# Antibody swaps at the interface with a cofactor biosynthesis protein

The target was a dinitrogenase iron-molybdenum cofactor biosynthesis domain-containing protein.

Target sequence: MKIACVVDEENVLAPLQFGSTIFLIDSETKQIEEYENPGFGSMHGGREMAMAAILSLKPDIFIVTPNSLCPGSYSMSLGNVKYAVMDEVNISDVIKNIDKIEKSAVSELEPIMYRE

Starting antibody Fv, numbered sequentially along each chain: VH: EVQLVESGGGLVQPGGSLRLSCAASGFKFEIHTMNWVRQAPGKGLEWVGEIKGELQDYTTHYAESVKGRFTISRDDSKNSLYLQMNSLKTEDTAVYYCARLPSRTVKRHRRSGDDSPWGQGTTVTVSS VL: DIVMTQTPLSLSVTPGQPASISCKSSQSLLASDGKTLLNWVLQKPGQSPQRLIYEASNRYSGVPDRFSGSGSGTDFTLKISRVEAEDVGVYYCMQHLSPPTFGQGTKLEIK

This is the structural model for those sequences.
């Protein structure tokens, strides 16, 4: 499976608009790809820009942190990825828990995760 | 800025042991494969070995010339790479470099291209 | 192990003239994703190695455009269109399709 997430410069999971880096983790090949996040530092539409970049990578799972999604970015991703909800932990904790992330991923989120 | 700084080199007798360290900064150390490369006096570059990141279970590989004598380890919490050298021989005399060589385990997609840093090296002399 | 063979091992060039360095691998360096995993590295006198070329033909940022890489499969070439004094050093090819291996090096001198 391919797992996408956004991290800050300290390797901590961050909201879509506040992380400088997109990781794509392939749990089968054990490869990691690193991309610049075009939504980082954007004045407007940063979450949608970040989500568009993530979706272009065709991940199976997106890791959702608190305050990461908005109605727009959720609408873009719904039906295209599964979601794994996590606290803002270090990328090392993501790597340690890949199996749990894959088993816990859901097709839809509760409105509290994306409403504003 | 990306930096790699080696330390721990010195003079040691044949059969002795030495531990090298490499301090890393300026990049996401924990996801990267790290390498040791050496250069004997007046000779070319020789790859010594690698240690992969946590996603690859810290798997190590070694050049045949050092297998069974050298051990590579890392501490991701300290951004540090180590080389434990045992049963040293005179032919192990070299400058030892810590390096992040291009790797298939991490692909970086940046506008300015990939950054593949080398340290300044630390000298190991094995002599009676 | 993949063996990397460089020729020549030493090269003496008049300033402003071209130089060409050959590197041959014992097996193809073409990866399954279509990339050729061949790099060129320069070690200037008294310095650590520095990157020049990745994926056979791409210059790293800051590398002068007088350097060009070419080749595919098992045969690779580094060319310098006009050699300058700062180009003195030892040039290595390196593969990373398997555990990394280096060529023997080519020493470039100005005559």
């Amino acid at each position: 499976m391919k797992i996408a997430c956004v991290v800050d410069e300290e390797n901590v999971l961050a909201p879509l608009q506040f992380g400088s880096t997109i990781f794509l983790i392939d749990s089968e090949t054990k490869q990691i790809e690193e991309y610049e996040n075009p939504g980082f530092g954007s004045m407007h539409g940063g979450r949608e820009m970040a989500m568009a970049a993530i979706l272009s990578l065709k991940p199976d799972i997106f890791i959702v942190t608190p305050n990461s999604l908005c109605p727009g970015s959720y609408s873009m991703s719904l039906g295209n990825v599964k979601y794994a909800v996590m606290d803002e932990v270090n990328i090392s904790d993501v790597i340690k828990n890949i199996d749990k992330i894959e088993k816990s991923a859901v097709s839809e989120l509760e409105p509290i995760m994306y409403r504003e | 800025e990306v930096q790699l700084v080696e330390s721990g080199g010195g003079l040691v007798q044949p059969g002795g042991s030495l531990r090298l360290s490499c301090a890393a900064s300026g990049f996401k150390f924990e996801i990267h494969t790290m390498n040791w490369v050496r250069q004997a006096p007046g000779k070319g570059l020789e790859w010594v070995g690698e240690i992969k990141g946590e996603l690859q279970d810290y798997t190590t590989h070694y050049a045949e010339s050092v297998k069974g004598r050298f051990t590579i380890s890392r501490d991701d919490s300290k951004n540090s790479l180590y080389l434990q050298m045992n049963s040293l021989k005179t032919e192990d005399t070299a400058v030892y470099y810590c390096a992040r060589l291009p790797s298939r385990t991490v692909k970086r997609h940046r506008r300015s291209g990939d950054d593949s840093p080398w340290g300044q090296g630390t000298t190991v002399t094995v002599s009676s | 192990d993949i063996v990397m063979t460089q020729t020549p091992l030493s090269l003496s060039v008049t300033p402003g003239q071209p130089a060409s360095i050959s590197c041959k691998s014992s097996q193809s360096l073409l990866a399954s994703d279509g990339k050729t995993l061949l790099n060129w590295v320069l070690q200037k006198p008294g310095q650590s190695p520095q990157r020049l070329i990745y994926e056979a033909s791409n210059r790293y940022s800051g590398v002068p455009d007088r350097f060009s890489g070419s080749g595919s499969g098992t045969d690779f070439t580094l060319k310098i269109s006009r050699v300058e004094a700062e180009d003195v050093g030892v040039y290595y090819c390196m593969q990373h399709l398997s555990p990394p291996t280096f060529g023997q090096g080519t020493k470039l001198e100005i005559k």

All structures and binding effects were computed rather than measured.

## The VH loops and target residues 30 to 36

The first variant was VH L55Y/T105A/R108L. VH L55 lay against target I25, K30, I32 and I95, VH T105 made a backbone hydrogen bond with target I32, and VH R108 formed a salt bridge with target E34. The predicted effect on binding was unfavorable, so the starting design stayed. No reliable structure emerged to suggest which swap was responsible.

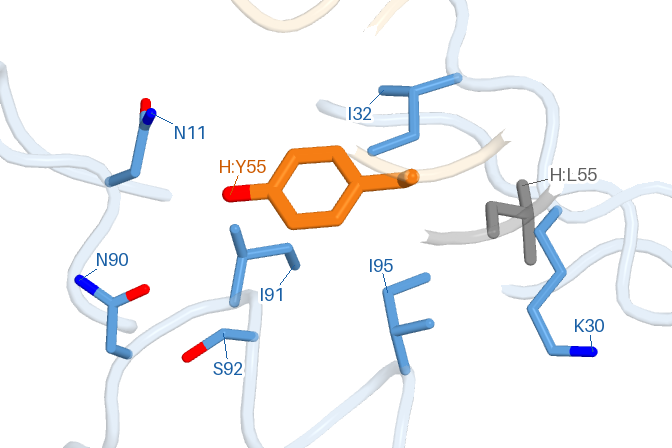
VH L55Y near target K30, I32 and I95, with the old side chain gray, the new one orange and target residues blue. Dashes in these pictures mark polar contacts in a single prediction; some don't hold up in repeat predictions, and the text doesn't count them.

VH R111H changed an arginine that only grazed target E36. The model returned greatly impaired binding. The variant could not be placed with confidence, and that light contact did not explain so large a loss.

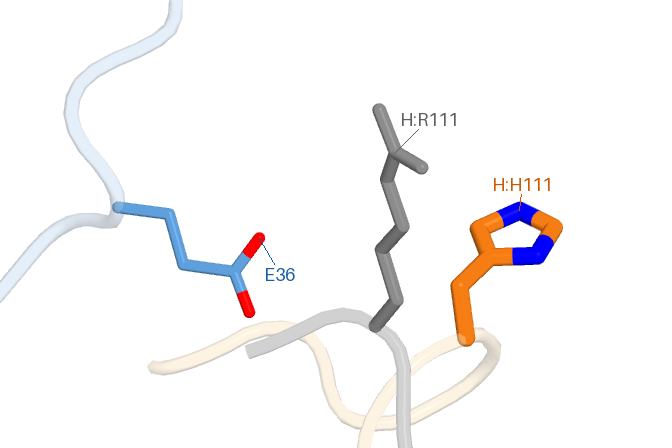
VH R111H, laid onto the earlier design's pose, beside target E36.

In VH E30I/I31V, the old glutamate hydrogen-bonded to target N11 and touched I91, while the old isoleucine met target F23 and I32. This variant showed a large gain in predicted affinity and became the best design so far. VH I30 lost the hydrogen bond but still touched target I91, VH V31 kept both partners, and VH H32 gained a bond to target E34. A nonpolar side chain plausibly suited target I91 better than a charge, though the swaps were not separated here.

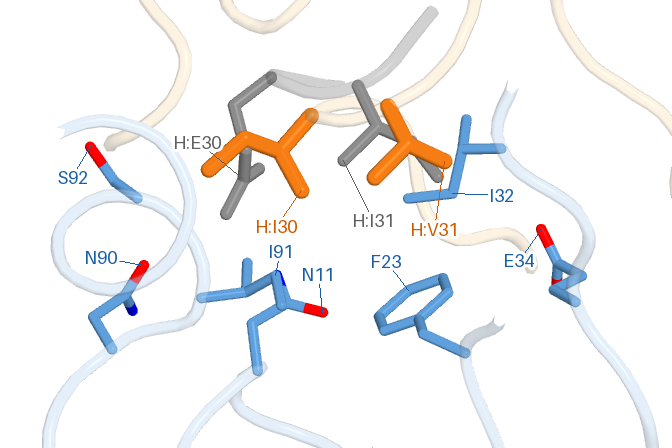
VH E30I/I31V with target N11, F23, I32 and I91.

VH T105I altered a residue paired through its backbone with target I32. This form was predicted to perform worse than the best design so far. The pairing survived, but VH H109 lost its hydrogen bonds to target E33 and Y35, suggesting a disturbance farther along the loop.

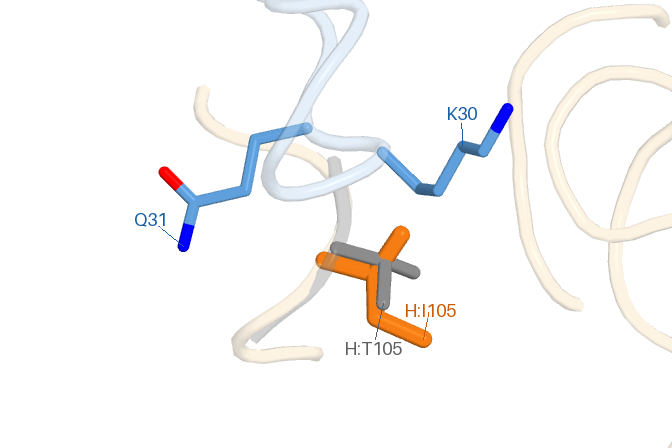
VH T105I beside target K30 and Q31.

## VH position 28 and the patch around target T21

VH K28Y replaced a lysine that hydrogen-bonded to target N11 and the D8 backbone and touched T21, F23 and E34. With this swap, predicted binding improved, and it was carried forward. The tyrosine kept the backbone bond, traded the target N11 bond for bonds to S20 and T21, and added packing against D8 and N11. A ring with a polar tip probably suited this mixed surface.

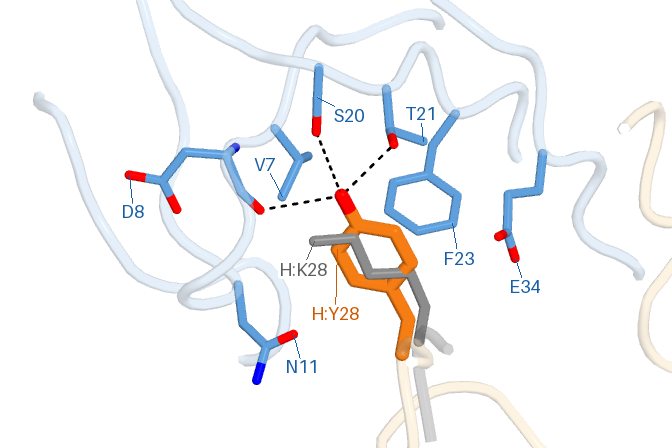
VH K28Y among target D8, N11, S20, T21 and F23.

VH Y28L/R104K changed that tyrosine and an arginine whose backbone bonded to target Q31. With both swaps included, the binder was expected to underperform the best design so far. VH K104 kept the backbone bond, but VH L28 touched only target F23 and I91, making the lost tyrosine network the likelier cause.

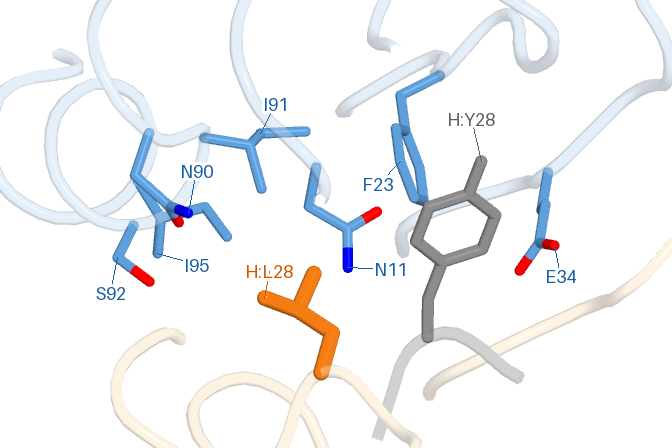
VH Y28L with target N11, F23 and I91.

VH Y28P/L55P/Q56D replaced the same tyrosine, the leucine against target I25, K30 and I95, and a glutamine bonded to the target K30 backbone. The computed effect on binding was strongly unfavorable. No dependable structure resulted, but two prolines could have both removed contacts and distorted their loops.

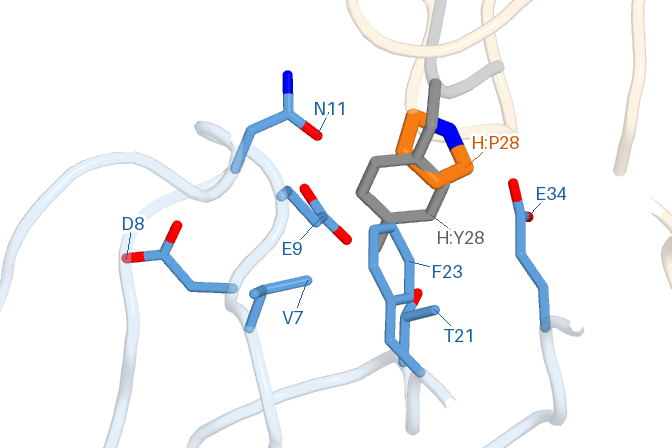
VH Y28P with target D8, T21 and F23.

Next came VH Y28F/K107R/R110G. The tyrosine bonded to target D8, S20 and T21, and the lysine paired with the backbone of target I32 and E34 while touching E33. The arginine bonded to target T21, formed a salt bridge with E34 and touched E36. The model indicated impaired binding. VH F28 packed without hydrogen bonds, VH R107 kept only the backbone pairing, and VH G110 merely brushed target E36. Any of these losses could have contributed.

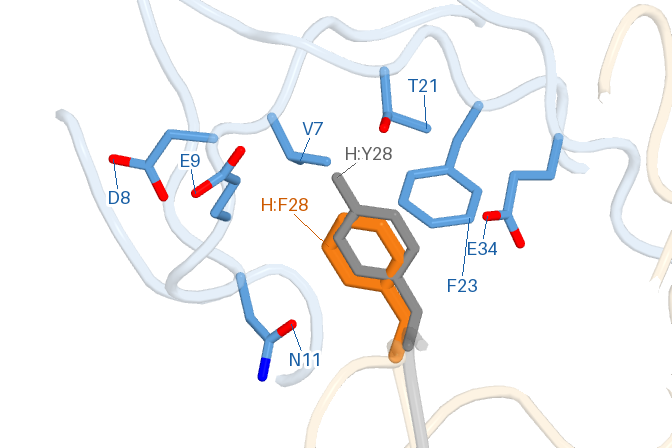
VH Y28F with target V7, D8, T21 and F23.

## The target strand from Q31 to Y35 and neighboring F23

VH K107I changed only the lysine that paired with target I32 and E34 and leaned on E33. The variant gained predicted affinity and became the best design so far. Isoleucine kept those contacts and added one with target Q31. Its branched side chain favors extended backbones, so it may also have steadied the strand pairing.

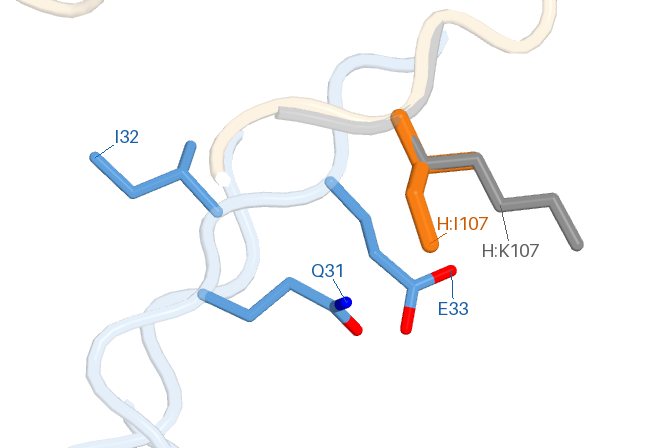
VH K107I against target Q31, I32 and E33.

In VH V31Y/R110K/R111P, the old valine touched target F23 and I32, the first arginine engaged target E34 and E36, and the second skimmed E36. This form performed far worse in the predictions than the best design so far. VH Y31 additionally reached target E34, I91 and I95, but VH Y28 lost its bonds to target D8 and T21. VH K110 lacked the salt bridge to target E34, and VH P111 had no stable contact. The added contacts apparently could not offset those lost.

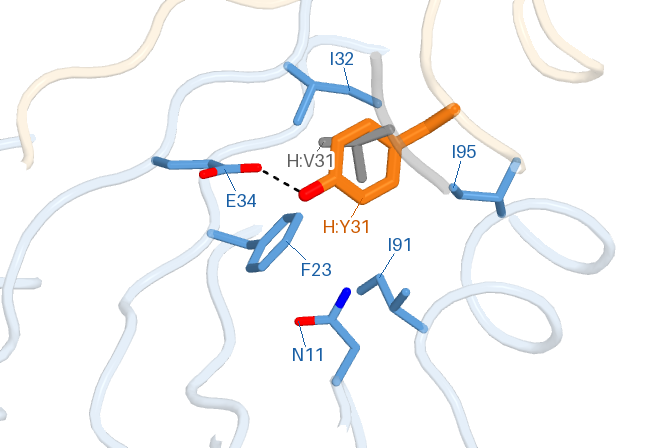
VH V31Y among target F23, I32, E34, I91 and I95.

VH V31I restored the starting residue at the contact with target F23 and I32. With this swap, modelled binding weakened. Isoleucine touched the same pair, but VH Y28 again lost its bonds to target D8 and T21 and bonded to N90 instead. In this background, the extra bulk may have displaced the tyrosine.

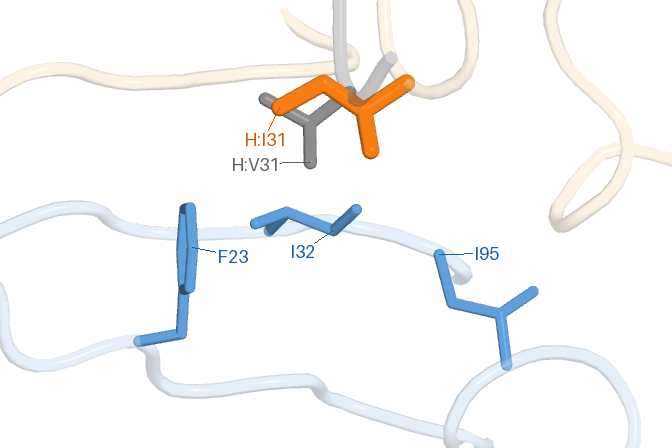
VH V31I with target F23, I32 and I95.

VH Y28K/I107L/R108L replaced the tyrosine bonded to target D8 and T21, the isoleucine on target Q31 and E33, and an arginine salt-bridged to target E34. Carrying these swaps, the binder was expected to trail the best design so far. VH L107 preserved its contacts, but VH K28 covered less of the target and VH L108 lost the salt bridge. The earlier comparison of lysine with tyrosine pointed to VH position 28 as one likely cause.

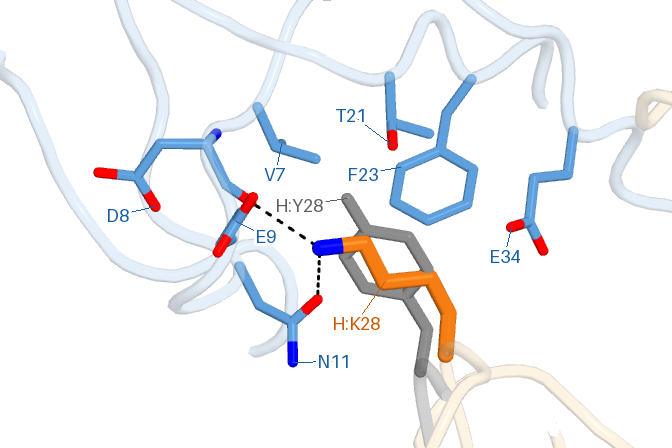
VH Y28K with target D8, E9, N11 and T21.

VH H109P removed a histidine that hydrogen-bonded to target E33 and Y35 and paired with the E34 backbone. Its predicted effect on binding was unfavorable. Proline kept only a contact with target Y35, and VH R110 lost its salt bridge. Having no backbone NH, proline probably interrupted the strand pairing.

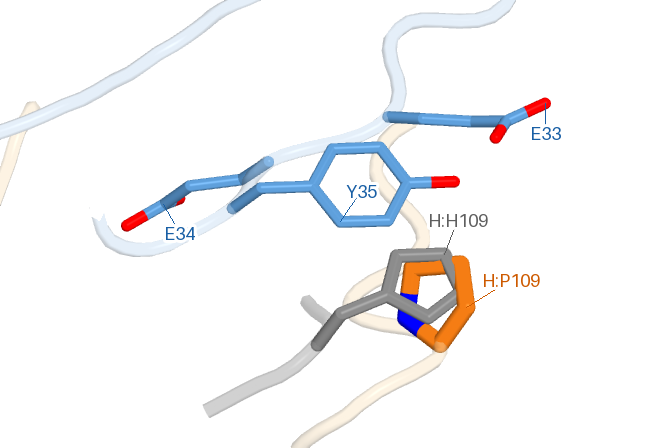
VH H109P beside target E33, E34 and Y35.

## VH position 55 and the patch around target I25

VH L55F/Q56W enlarged the leucine among target I25, K30, I32 and I95 and the glutamine bonded to the target K30 backbone. The model reported impaired binding. VH F55 kept those neighbors and bonded to target K30 through its backbone, while VH W56 packed there without the glutamine's bond. Elsewhere, VH R110 lost its salt bridge and VH I107 left target E33, so the larger rings may have shifted the fit.

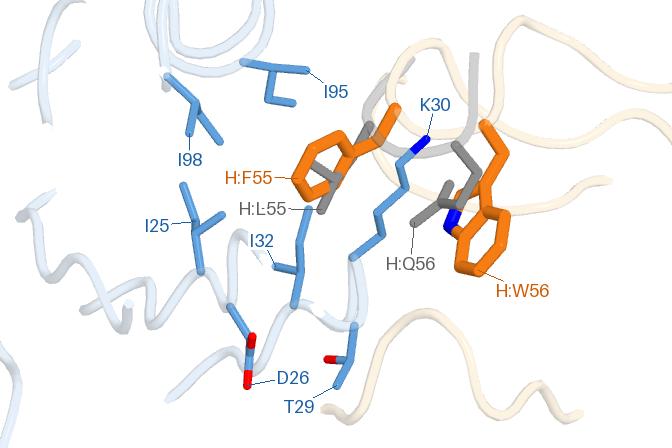
VH L55F/Q56W with target I25, K30, I32 and I95.

VH L55E/T105F changed the same leucine and the threonine paired with target I32. The variant showed a large loss in predicted affinity and gave no trustworthy structure. Burying a charge among isoleucines was probably costly, although the phenylalanine may have contributed.

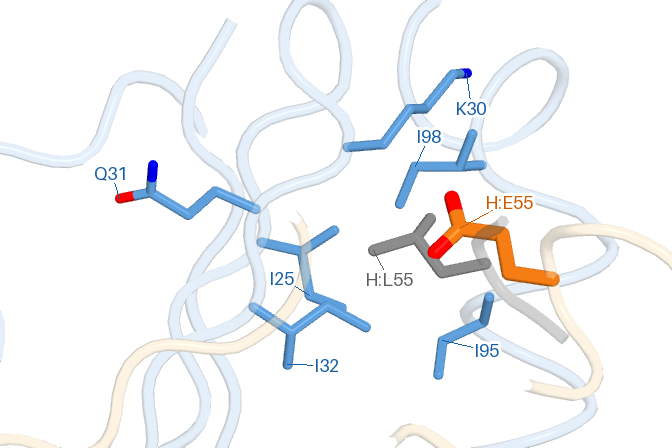
VH L55E with target I25, K30, I32 and I95.

## The surface around target T21, F23 and E34

VH Y28F, now alone, removed the hydroxyl from the tyrosine bonded to target D8 and T21. This form was predicted to perform far worse than the best design so far. The ring kept most of its packing, but both bonds vanished and VH V31 lost contact with target F23, suggesting that the hydroxyl anchored this loop. The contacts did not explain why the earlier triple variant containing this swap suffered less.

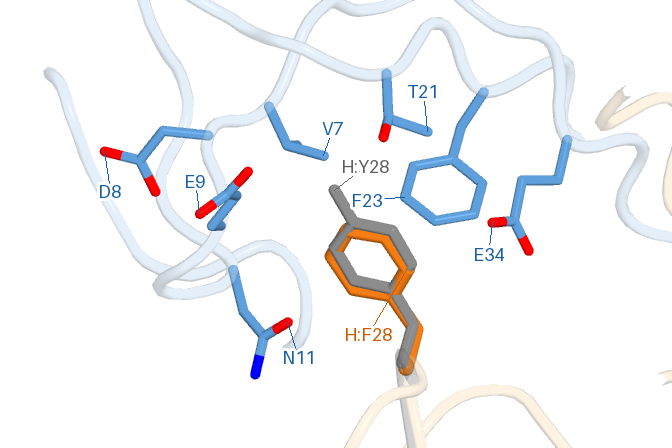
VH Y28F among target V7, D8, N11, T21 and F23.

VH V31I/R108V/H109K replaced the valine on target F23 and I32, an arginine salt-bridged to target E34, and the histidine bonded to target E33, E34 and Y35. With these swaps, predicted binding improved, and all three were kept. VH I31 had the same partners, VH V108 still touched target E34, and VH K109 retained the backbone pairing and contact with target Y35. This time VH Y28 kept its bonds and also reached target V7. With a salt bridge and two hydrogen bonds gone, the contacts did not readily explain the gain, and no single swap could be credited.

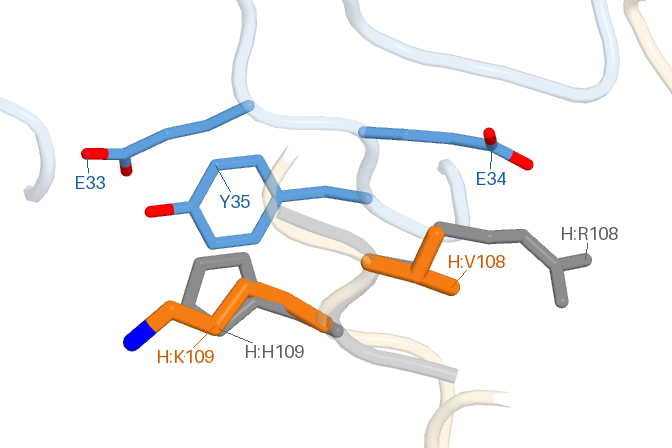
VH R108V/H109K beside target E33, E34 and Y35.

## The whole interface

That variant was the best overall, predicted to bind far better than the start. It carried VH K28Y/E30I/K107I/R108V/H109K, with VH position 31 back at isoleucine.

Final design: VH: EVQLVESGGGLVQPGGSLRLSCAASGFYFIIHTMNWVRQAPGKGLEWVGEIKGELQDYTTHYAESVKGRFTISRDDSKNSLYLQMNSLKTEDTAVYYCARLPSRTVIVKRRSGDDSPWGQGTTVTVSS VL: DIVMTQTPLSLSVTPGQPASISCKSSQSLLASDGKTLLNWVLQKPGQSPQRLIYEASNRYSGVPDRFSGSGSGTDFTLKISRVEAEDVGVYYCMQHLSPPTFGQGTKLEIK

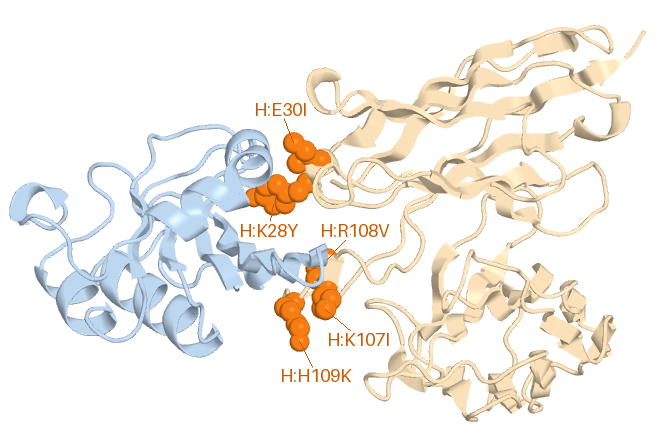
The final complex, with the target pale blue, the binder pale orange and side chains differing from the start as orange spheres.

The confidently modelled interface rested on VH rather than VL. The predictions favored tyrosine at VH 28, packing on target F23 and hydrogen-bonding to T21 and the D8 backbone. They also favored moderately sized nonpolar side chains: isoleucine at VH 30 against target I91, valine or isoleucine at VH 31 depending on the accompanying swaps, and leucine at VH 55 among target I25, I32 and I95.

Along target I32 to E34, the predictions favored intact backbone pairing through VH 105, 107 and 109, with threonine at 105 and isoleucine at 107. The best design kept arginines at VH 110 and 111, facing target E34 and E36, whereas the one at VH 108 was replaceable in combination.

The single swaps argued against phenylalanine at VH 28, isoleucine at VH 105, proline at VH 109 and histidine at VH 111. Less directly, the combined swaps argued against tyrosine at VH 31 and against aromatic, acidic or proline residues at VH 55.